A nanobody against an HTH cro/C1-type domain-containing protein

The target was an HTH cro/C1-type domain-containing protein, with the sequence: MRRYDYSKLRGKIKEKLGTEGIFANKIGRTQNFVSKVFNNGTYFGQEDIARSAEILGIPVNEIGIYFFTSEVHKKETLK

The starting nanobody, numbered sequentially rather than by an antibody scheme, was: QVQLVESGGGLVQAGGSLRLSCAASGATSSLVLITWFRQAPGKEREFVAAVLFSDGLTTYLPSVKGRFTISRDNAKNTVYLQMSSLKPEDTAVYYCGGLVASPGNDTRLKPYWGQGTQVTVSS

Computed backbone of the complex, before any changes:
Amino acid sequence: MRRYDYSKLRGKIKEKLGTEGIFANKIGRTQNFVSKVFNNGTYFGQEDIARSAEILGIPVNEIGIYFFTSEVHKKETLK
Amino acid sequence: QVQLVESGGGLVQAGGSLRLSCAASGATSSLVLITWFRQAPGKEREFVAAVLFSDGLTTYLPSVKGRFTISRDNAKNTVYLQMSSLKPEDTAVYYCGGLVASPGNDTRLKPYWGQGTQVTVSS
Repeated sequence: MRRYDYSKLRGKIKEKLGTEGIFANKIGRTQNFVSKVFNNGTYFGQEDIARSAEILGIPVNEIGIYFFTSEVHKKETLK
Repeated sequence: QVQLVESGGGLVQAGGSLRLSCAASGATSSLVLITWFRQAPGKEREFVAAVLFSDGLTTYLPSVKGRFTISRDNAKNTVYLQMSSLKPEDTAVYYCGGLVASPGNDTRLKPYWGQGTQVTVSS
């Protein structure tokens, strides 16, 4: 059951940091917490988003793309 | 440097409506994002809705989409959460949170929280 599509964020993590475990450590969270967020079992808080943007170099005008992209897709995306 | 004050909470019957306000004051020119979260007793804080200030992009928790509307008053540094068709499971303390860009570095964001406002939906 999915709420947000984190594909772009996960790609940025791989590019900048290599693994989601390193990402979790750098934002001060457990790997289990980050896994839960990416499976829509919980949500990032304000502090998580702030630390993530700084660590990954995400500018403010791209916050929506990385953290708030809905899993509701266009018809062709859902094939 | 930024203060966020929620208002508009209260007791309402199931099926009713409430409008929450999040008023931002202080050094608000670098405010990037306002988010509503909620926390029911014994549960983790849960994302509800967000509005991005650069382009007005909004996003919602699926269970509230179609019932809740987040909006921004451009002139007042105030964000609203219009809640309709309220259910007992919407009972929670609602918090607004804000992200503020650091001067000269738009990838360094500082989070701020309001004190919360109680919403109680009775059956």

All structures and binding outcomes described here were predicted by computation, and none was measured.

Carrying R108Y and P111L, the binder was predicted to bind worse than the starting design, which remained the current lead. In its CDR3 loop, Arg108 had formed a salt bridge with target Glu54, and Pro111 had rested against target Gln46 and Glu47. The variant could not be placed reliably. Losing the charge pair was a plausible cause, although the leucine may also have contributed.

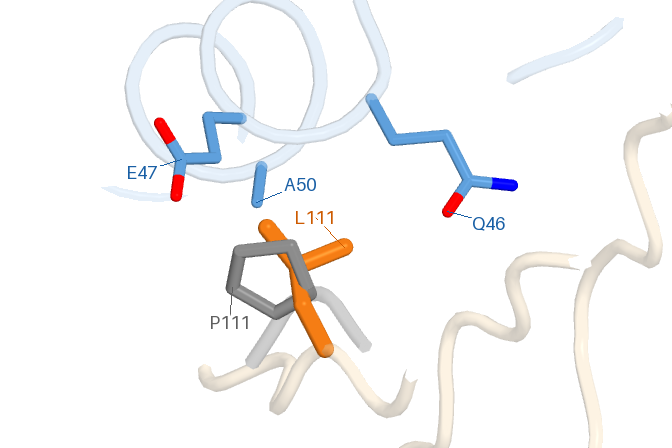
P111L beside target Gln46, Glu47 and Ala50, with the old side chain gray, the new one orange and target residues blue. These views use one predicted model apiece and draw its polar contacts as dashes; the text counts only contacts that most of the models share.

For the A50V and L99G variant, predicted binding strength stayed about the same, and neither substitution was kept. In CDR2, Val50 only grazed target Phe68, which alanine had packed against. In CDR3, Gly99 gave up most of the leucine's contact with target Gln46 and Ile49. The binder shifted, bringing its Leu33, Leu52 and Leu57 against target Gln46, Phe68 and Tyr4, respectively, which may have offset the losses.

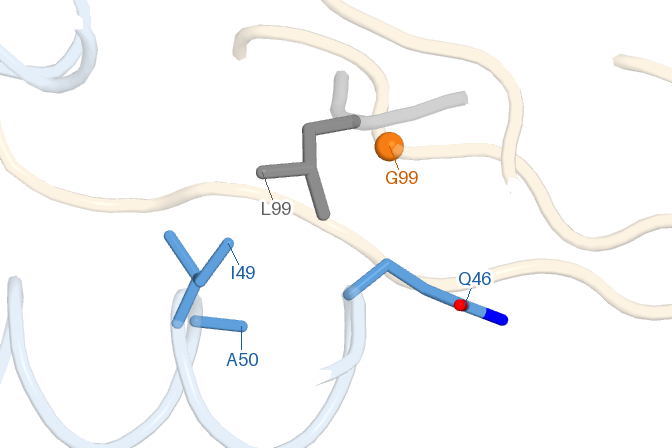
L99G beside target Gln46, Ile49 and Ala50.

Predicted affinity was compromised by L57V and P111G. Leu57 in CDR2 had only brushed target Gly64, whereas binder Pro111 had lain against target Gln46 and Glu47. No dependable complex emerged. Glycine may have removed contact surface and loosened CDR3, but its effect was not isolated.

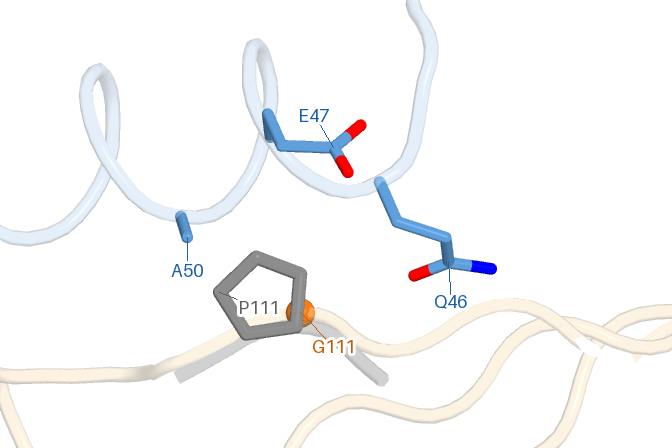
P111G beside target Gln46, Glu47 and Ala50.

Following F53I and T59R in CDR2, the complex showed improved predicted binding, and this variant became the current lead. Binder position 53 made no lasting contact with either side chain. Binder Thr59 had hydrogen-bonded to target Tyr4 and touched both it and Phe68. Arg59 lay against target Tyr4, Tyr43 and Phe68 and hydrogen-bonded to the backbone of Phe68 and Thr69. Arginine probably suited this site because its long side chain can cross aromatic rings and still reach backbone carbonyls. The binder also shifted, trading some framework contacts for packing of its Leu52 and Leu57 against target Phe68.

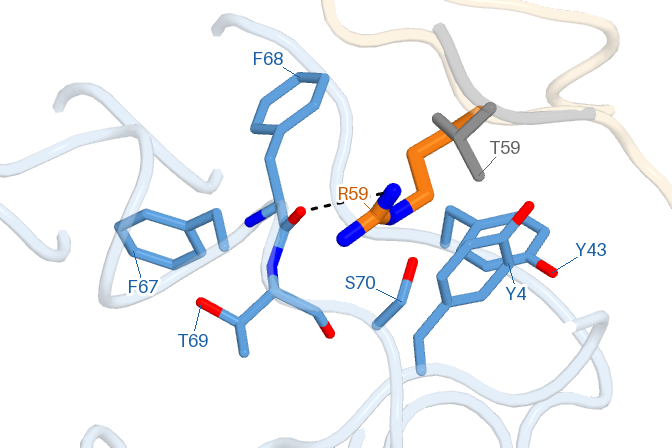
T59R among target Tyr4, Tyr43, Phe68 and Thr69, with the old binder laid onto the new pose.

Carrying T58Y and G98R, the binder was expected to bind worse than the current lead. Tyr58 in CDR2 gained only a glancing contact with target Arg2, and Arg98 in CDR3, like the glycine, scarcely reached target Gln46. Elsewhere, packing against target Tyr43, Ile58 and Phe68 was reduced, and binder Arg45 approached the like-charged target Arg29. The added bulk apparently disturbed more than it supplied.

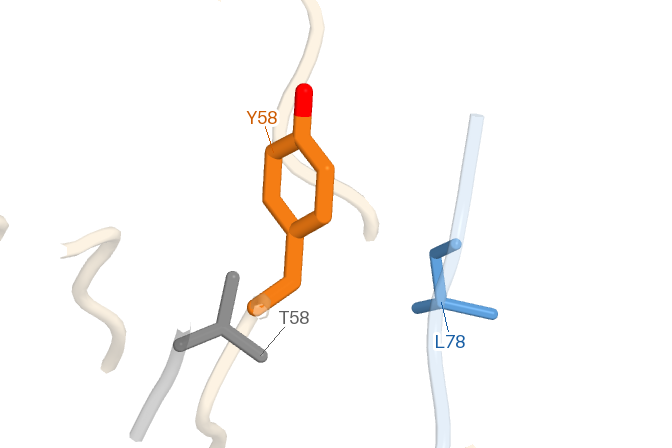
T58Y shown with target Leu78.

For the T35F and Y112L variant, computed binding strength fell. Thr35 in CDR1 had hydrogen-bonded to target Gln46, whereas Phe35 packed against target Gly45, Gln46 and Ile49 without that bond. Binder position 112 kept its backbone hydrogen bond to the same glutamine. Extra nonpolar contact may have been poor compensation for depriving an amide of its partner.

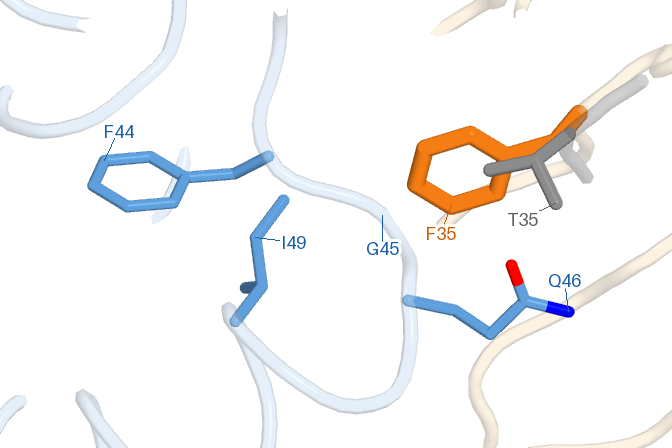
T35F beside target Gly45, Gln46 and Ile49.

Predicted affinity was severely compromised by T58A, R59T and D106E, and the variant found no reliable position on the target. Binder Thr58 had made no steady contact, while Asp106 in CDR3 had touched target Pro59 and paired backbones with Val60. Losing the reach of binder Arg59 probably mattered, although the other substitutions could have shared the cost.

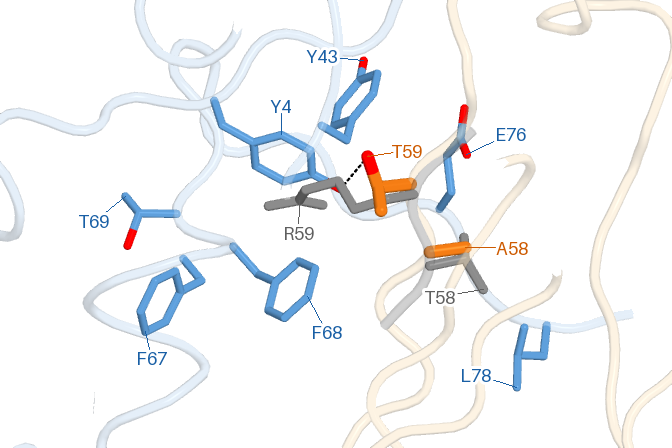
R59T and T58A near target Tyr4, Tyr43, Phe68 and Thr69.

Following R59T, T107G and L109P, modelled binding was greatly impaired, with no trustworthy structure to explain it. In CDR3, Thr107 had paired backbones with target Glu54 and touched Gly57 and Ile58, while binder Leu109 had covered target Ala50, Val60 and Ile63. With the arginine also gone, two separate parts of the interface had changed at once.

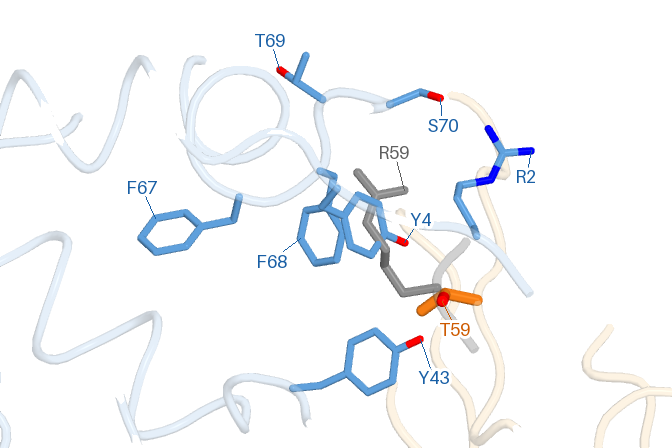
R59T near target Tyr4, Tyr43, Phe68 and Thr69.

Carrying D106L and P111K, the binder was predicted to bind far worse, and its placement was uncertain. The old side chains had met target Pro59 and Val60, and Gln46 and Glu47, respectively. Lysine might seem a natural partner for that glutamate, but any attraction was insufficient in this combination.

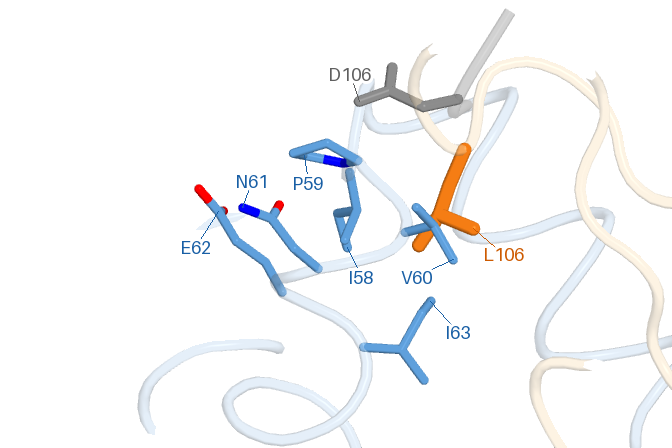
D106L near target Pro59 and Val60, with the variant laid onto the earlier design's pose.

For the L52Y and D106M variant, predicted binding strength dropped sharply, again without a dependable complex. Binder Leu52 had sat against target Phe68, where a larger, more polar tyrosine may not have fitted. Methionine also replaced the short, charged aspartate beside target Pro59 and Val60, so the cause remained open.

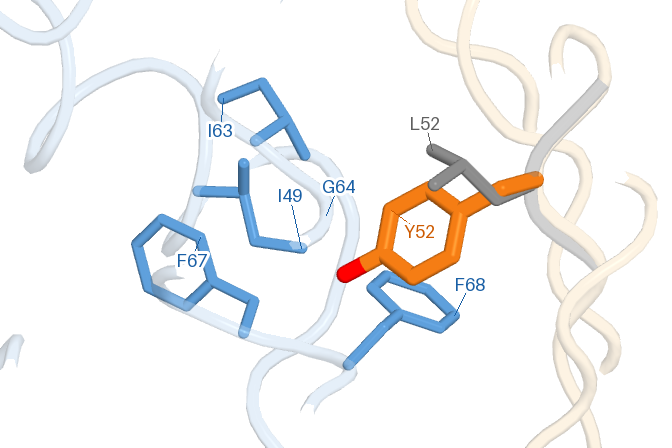
L52Y near target Ile63, Phe67 and Phe68, with the variant laid onto the earlier design's pose.

Predicted affinity improved with L57S and P111T, and both substitutions entered the current lead. Binder Ser57 retained the leucine's contact with target Phe68, and binder Thr111 retained the proline's contacts with target Gln46 and Glu47. Binder Thr107 lost touch with target Ile58. A small polar threonine may have suited its polar neighbours, but the contacts did not explain the gain.

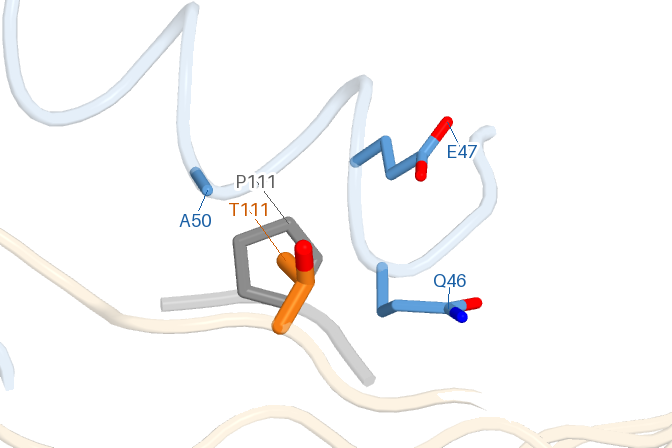
P111T beside target Gln46, Glu47 and Ala50.

Following S30G, D106P and L109P, the complex showed improved computed binding, and all three were carried forward. Position 30 in CDR1 had no steady contact before or after. Binder Pro106 kept the contact with target Pro59 and the backbone hydrogen bond to Val60, while binder Pro109, like the leucine, covered target Ala50 and Val60. The prolines may have stiffened CDR3 in its bound shape. L109P had also appeared in a much poorer variant, suggesting that its companions there were responsible or that its value depended on context.

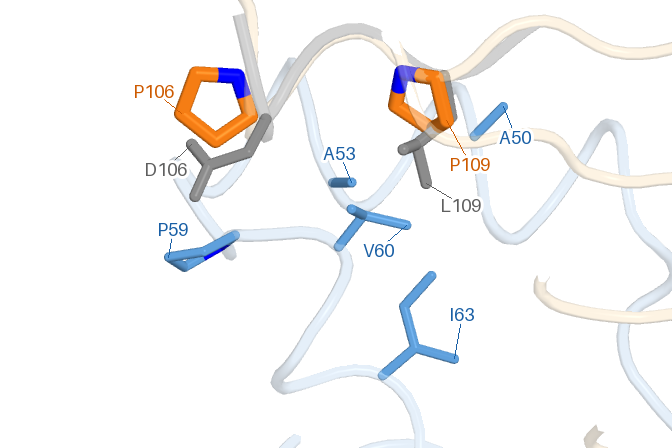
L109P and D106P beside target Ala50, Pro59 and Val60.

Carrying S57G, R59T and P109L, the binder was expected to bind far worse than the current lead. Binder Gly57 lost contact with target Phe68. Binder Thr59 still touched target Tyr4 and Phe68 but lacked the arginine's backbone hydrogen bond and its contact with Tyr43. Binder Leu109 met target Ile63 in place of Val60. The whole binder shifted, drawing its Leu52 off target Phe68, so a weakened CDR2 grip was a likely contributor.

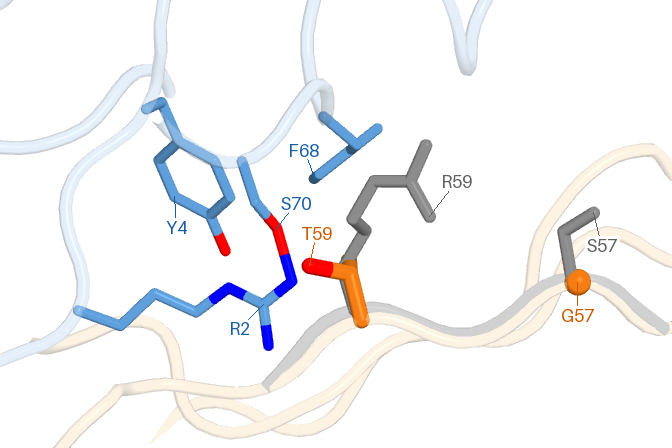
R59T and S57G near target Tyr4 and Phe68, with the old binder laid onto the new pose.

For the G98R and L99V variant, modelled binding strength shrank greatly, and no reliable arrangement was found. Binder Gly98 had only skimmed target Gln46, while binder Leu99 had packed against target Gln46 and Ala50. Valine may have been too short, and both variants containing G98R fared poorly, hinting that a large cation was unwelcome there.

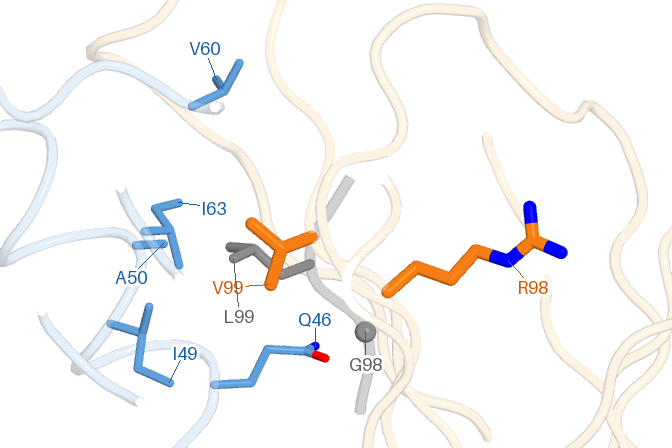
L99V and G98R near target Gln46, Ile49 and Ala50.

Predicted affinity was heavily compromised by R59M, L99Y and A101V, which left the binding geometry uncertain. Methionine could not supply the arginine's hydrogen bond to the backbone of target Phe68. The other substitutions enlarged CDR3 side chains, one against target Gln46 and Ala50 and one just reaching Val60, and may have caused crowding.

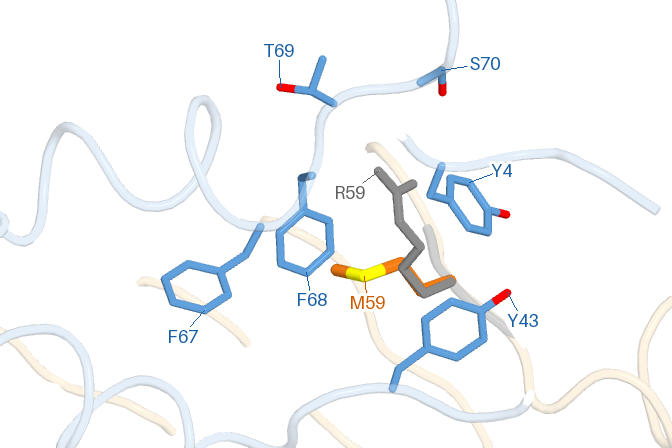
R59M near target Tyr4, Tyr43 and Phe68, with the variant laid onto the earlier design's pose.

Following S57E, R108K and T111D, predicted binding was strongly impaired, and the complex could not be modelled with confidence. Aspartate put a negative charge where threonine had touched target Glu47, making repulsion plausible. The serine against target Phe68 and the arginine paired with target Glu54 were replaced too, although lysine preserved the positive charge.

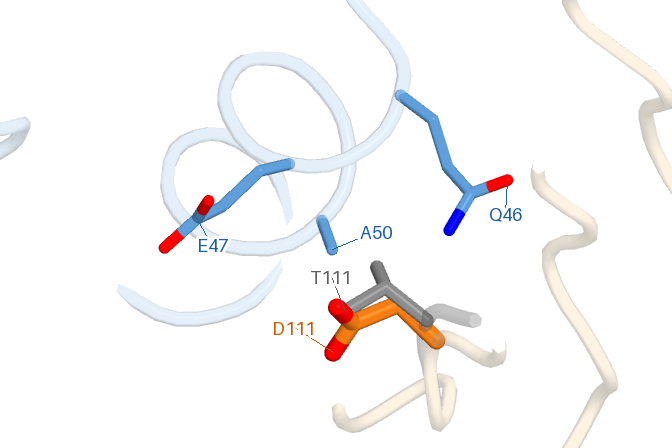
T111D beside target Gln46, Glu47 and Ala50.

Carrying L33F and Y112F, the binder was computed to bind far worse. In CDR1, Phe33 kept the leucine's contacts with target Gln46 and Phe68 and added Ile49 and Ile63. Binder Phe112 kept the backbone hydrogen bond to target Gln46, while binder Ser57 parted from target Phe68. These contacts did not account for so large a decline.

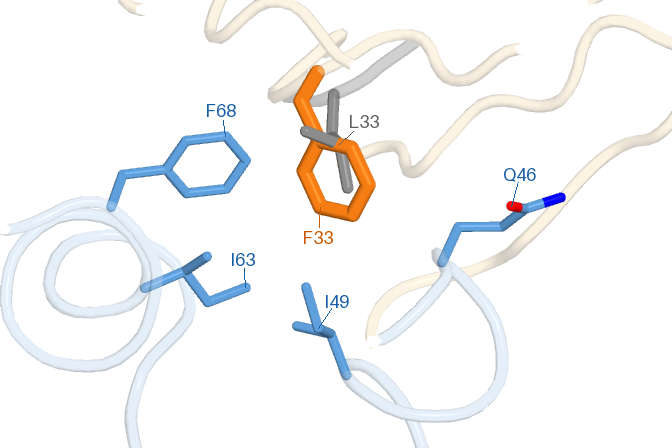
L33F among target Gln46, Ile49, Ile63 and Phe68.

For the A50F and L52V variant, expected binding strength fell steeply. Binder Phe50 reached target Tyr4, Tyr43 and Phe68, where alanine had only brushed the last, and binder Val52 lost the leucine's contact with target Ile63. Target Phe68 also lost its hydrogen bond from binder Arg59 and its contact with binder Ser57. The new ring may have competed with the arginine for the same aromatic patch.

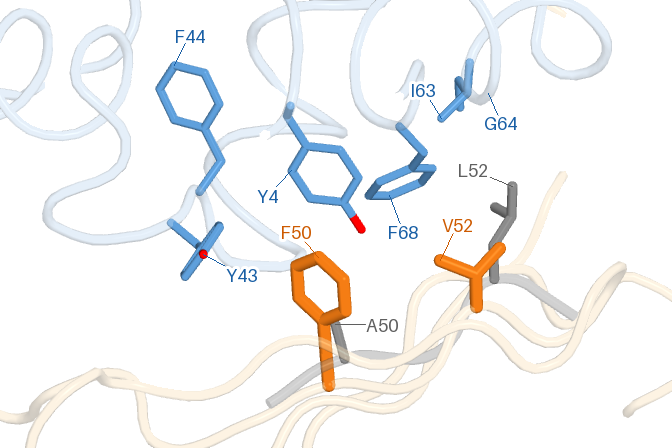
L52V and A50F near target Tyr4, Tyr43, Ile63 and Phe68.

Predicted affinity was greatly reduced by S57I and T111N. Binder Ile57 still touched target Phe68. Binder Asn111 added hydrogen bonds to target Gln46 and Glu47, but the neighbouring binder Tyr112 lost its backbone bond to that glutamine. The exchange may have been unfavourable, though it did not clearly explain the size of the loss.

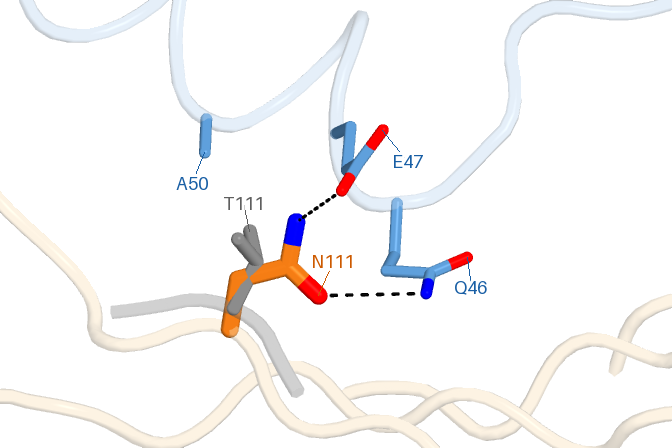
T111N beside target Gln46, Glu47 and Ala50.

The best design combined S30G, F53I, L57S, T59R, D106P, L109P and P111T. It was predicted to bind far better than the starting nanobody, through a confidently modelled interface. Its sequence was: QVQLVESGGGLVQAGGSLRLSCAASGATSGLVLITWFRQAPGKEREFVAAVLISDGSTRYLPSVKGRFTISRDNAKNTVYLQMSSLKPEDTAVYYCGGLVASPGNPTRPKTYWGQGTQVTVSS

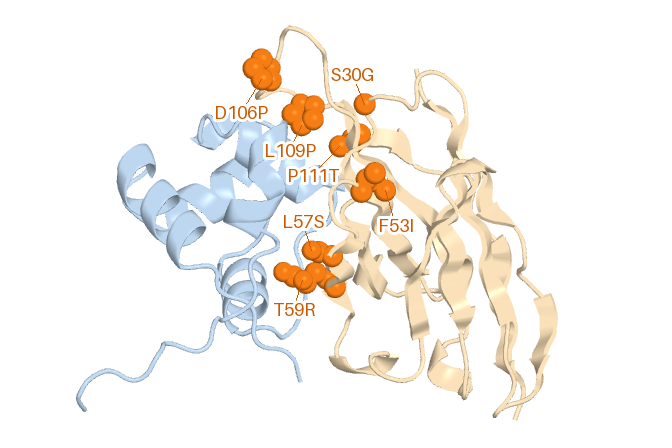
The final complex, with the target pale blue, the binder pale orange and side chains that differ from the start as orange spheres.

Overall, the predictions favoured a binder that engaged three regions, although no substitution was tested alone. At the aromatic patch of target Tyr4, Tyr43 and Phe68, they favoured binder Arg59, which combined packing with a hydrogen bond to the target backbone, supported by Leu52, Ser57 and a small residue at position 50. Along the target surface from Ala50 to Val60, they favoured binder prolines at 106 and 109, backbone pairing through 106 and 107, and a salt bridge from Arg108 to target Glu54. Around target Gln46 and Glu47, they favoured the binder's compact polar Thr35 and Thr111, leucines at 33 and 99, and hydrogen bonds from Trp113 and the Tyr112 backbone.

The predictions disfavoured variants that replaced binder Arg59, put aromatic rings at positions 33, 35, 50, 52 or 99, introduced charge at 98 or 111, or placed a larger, flexible side chain at 106. Added contacts tended not to help when an existing hydrogen bond to target Gln46 or Phe68 was lost in exchange.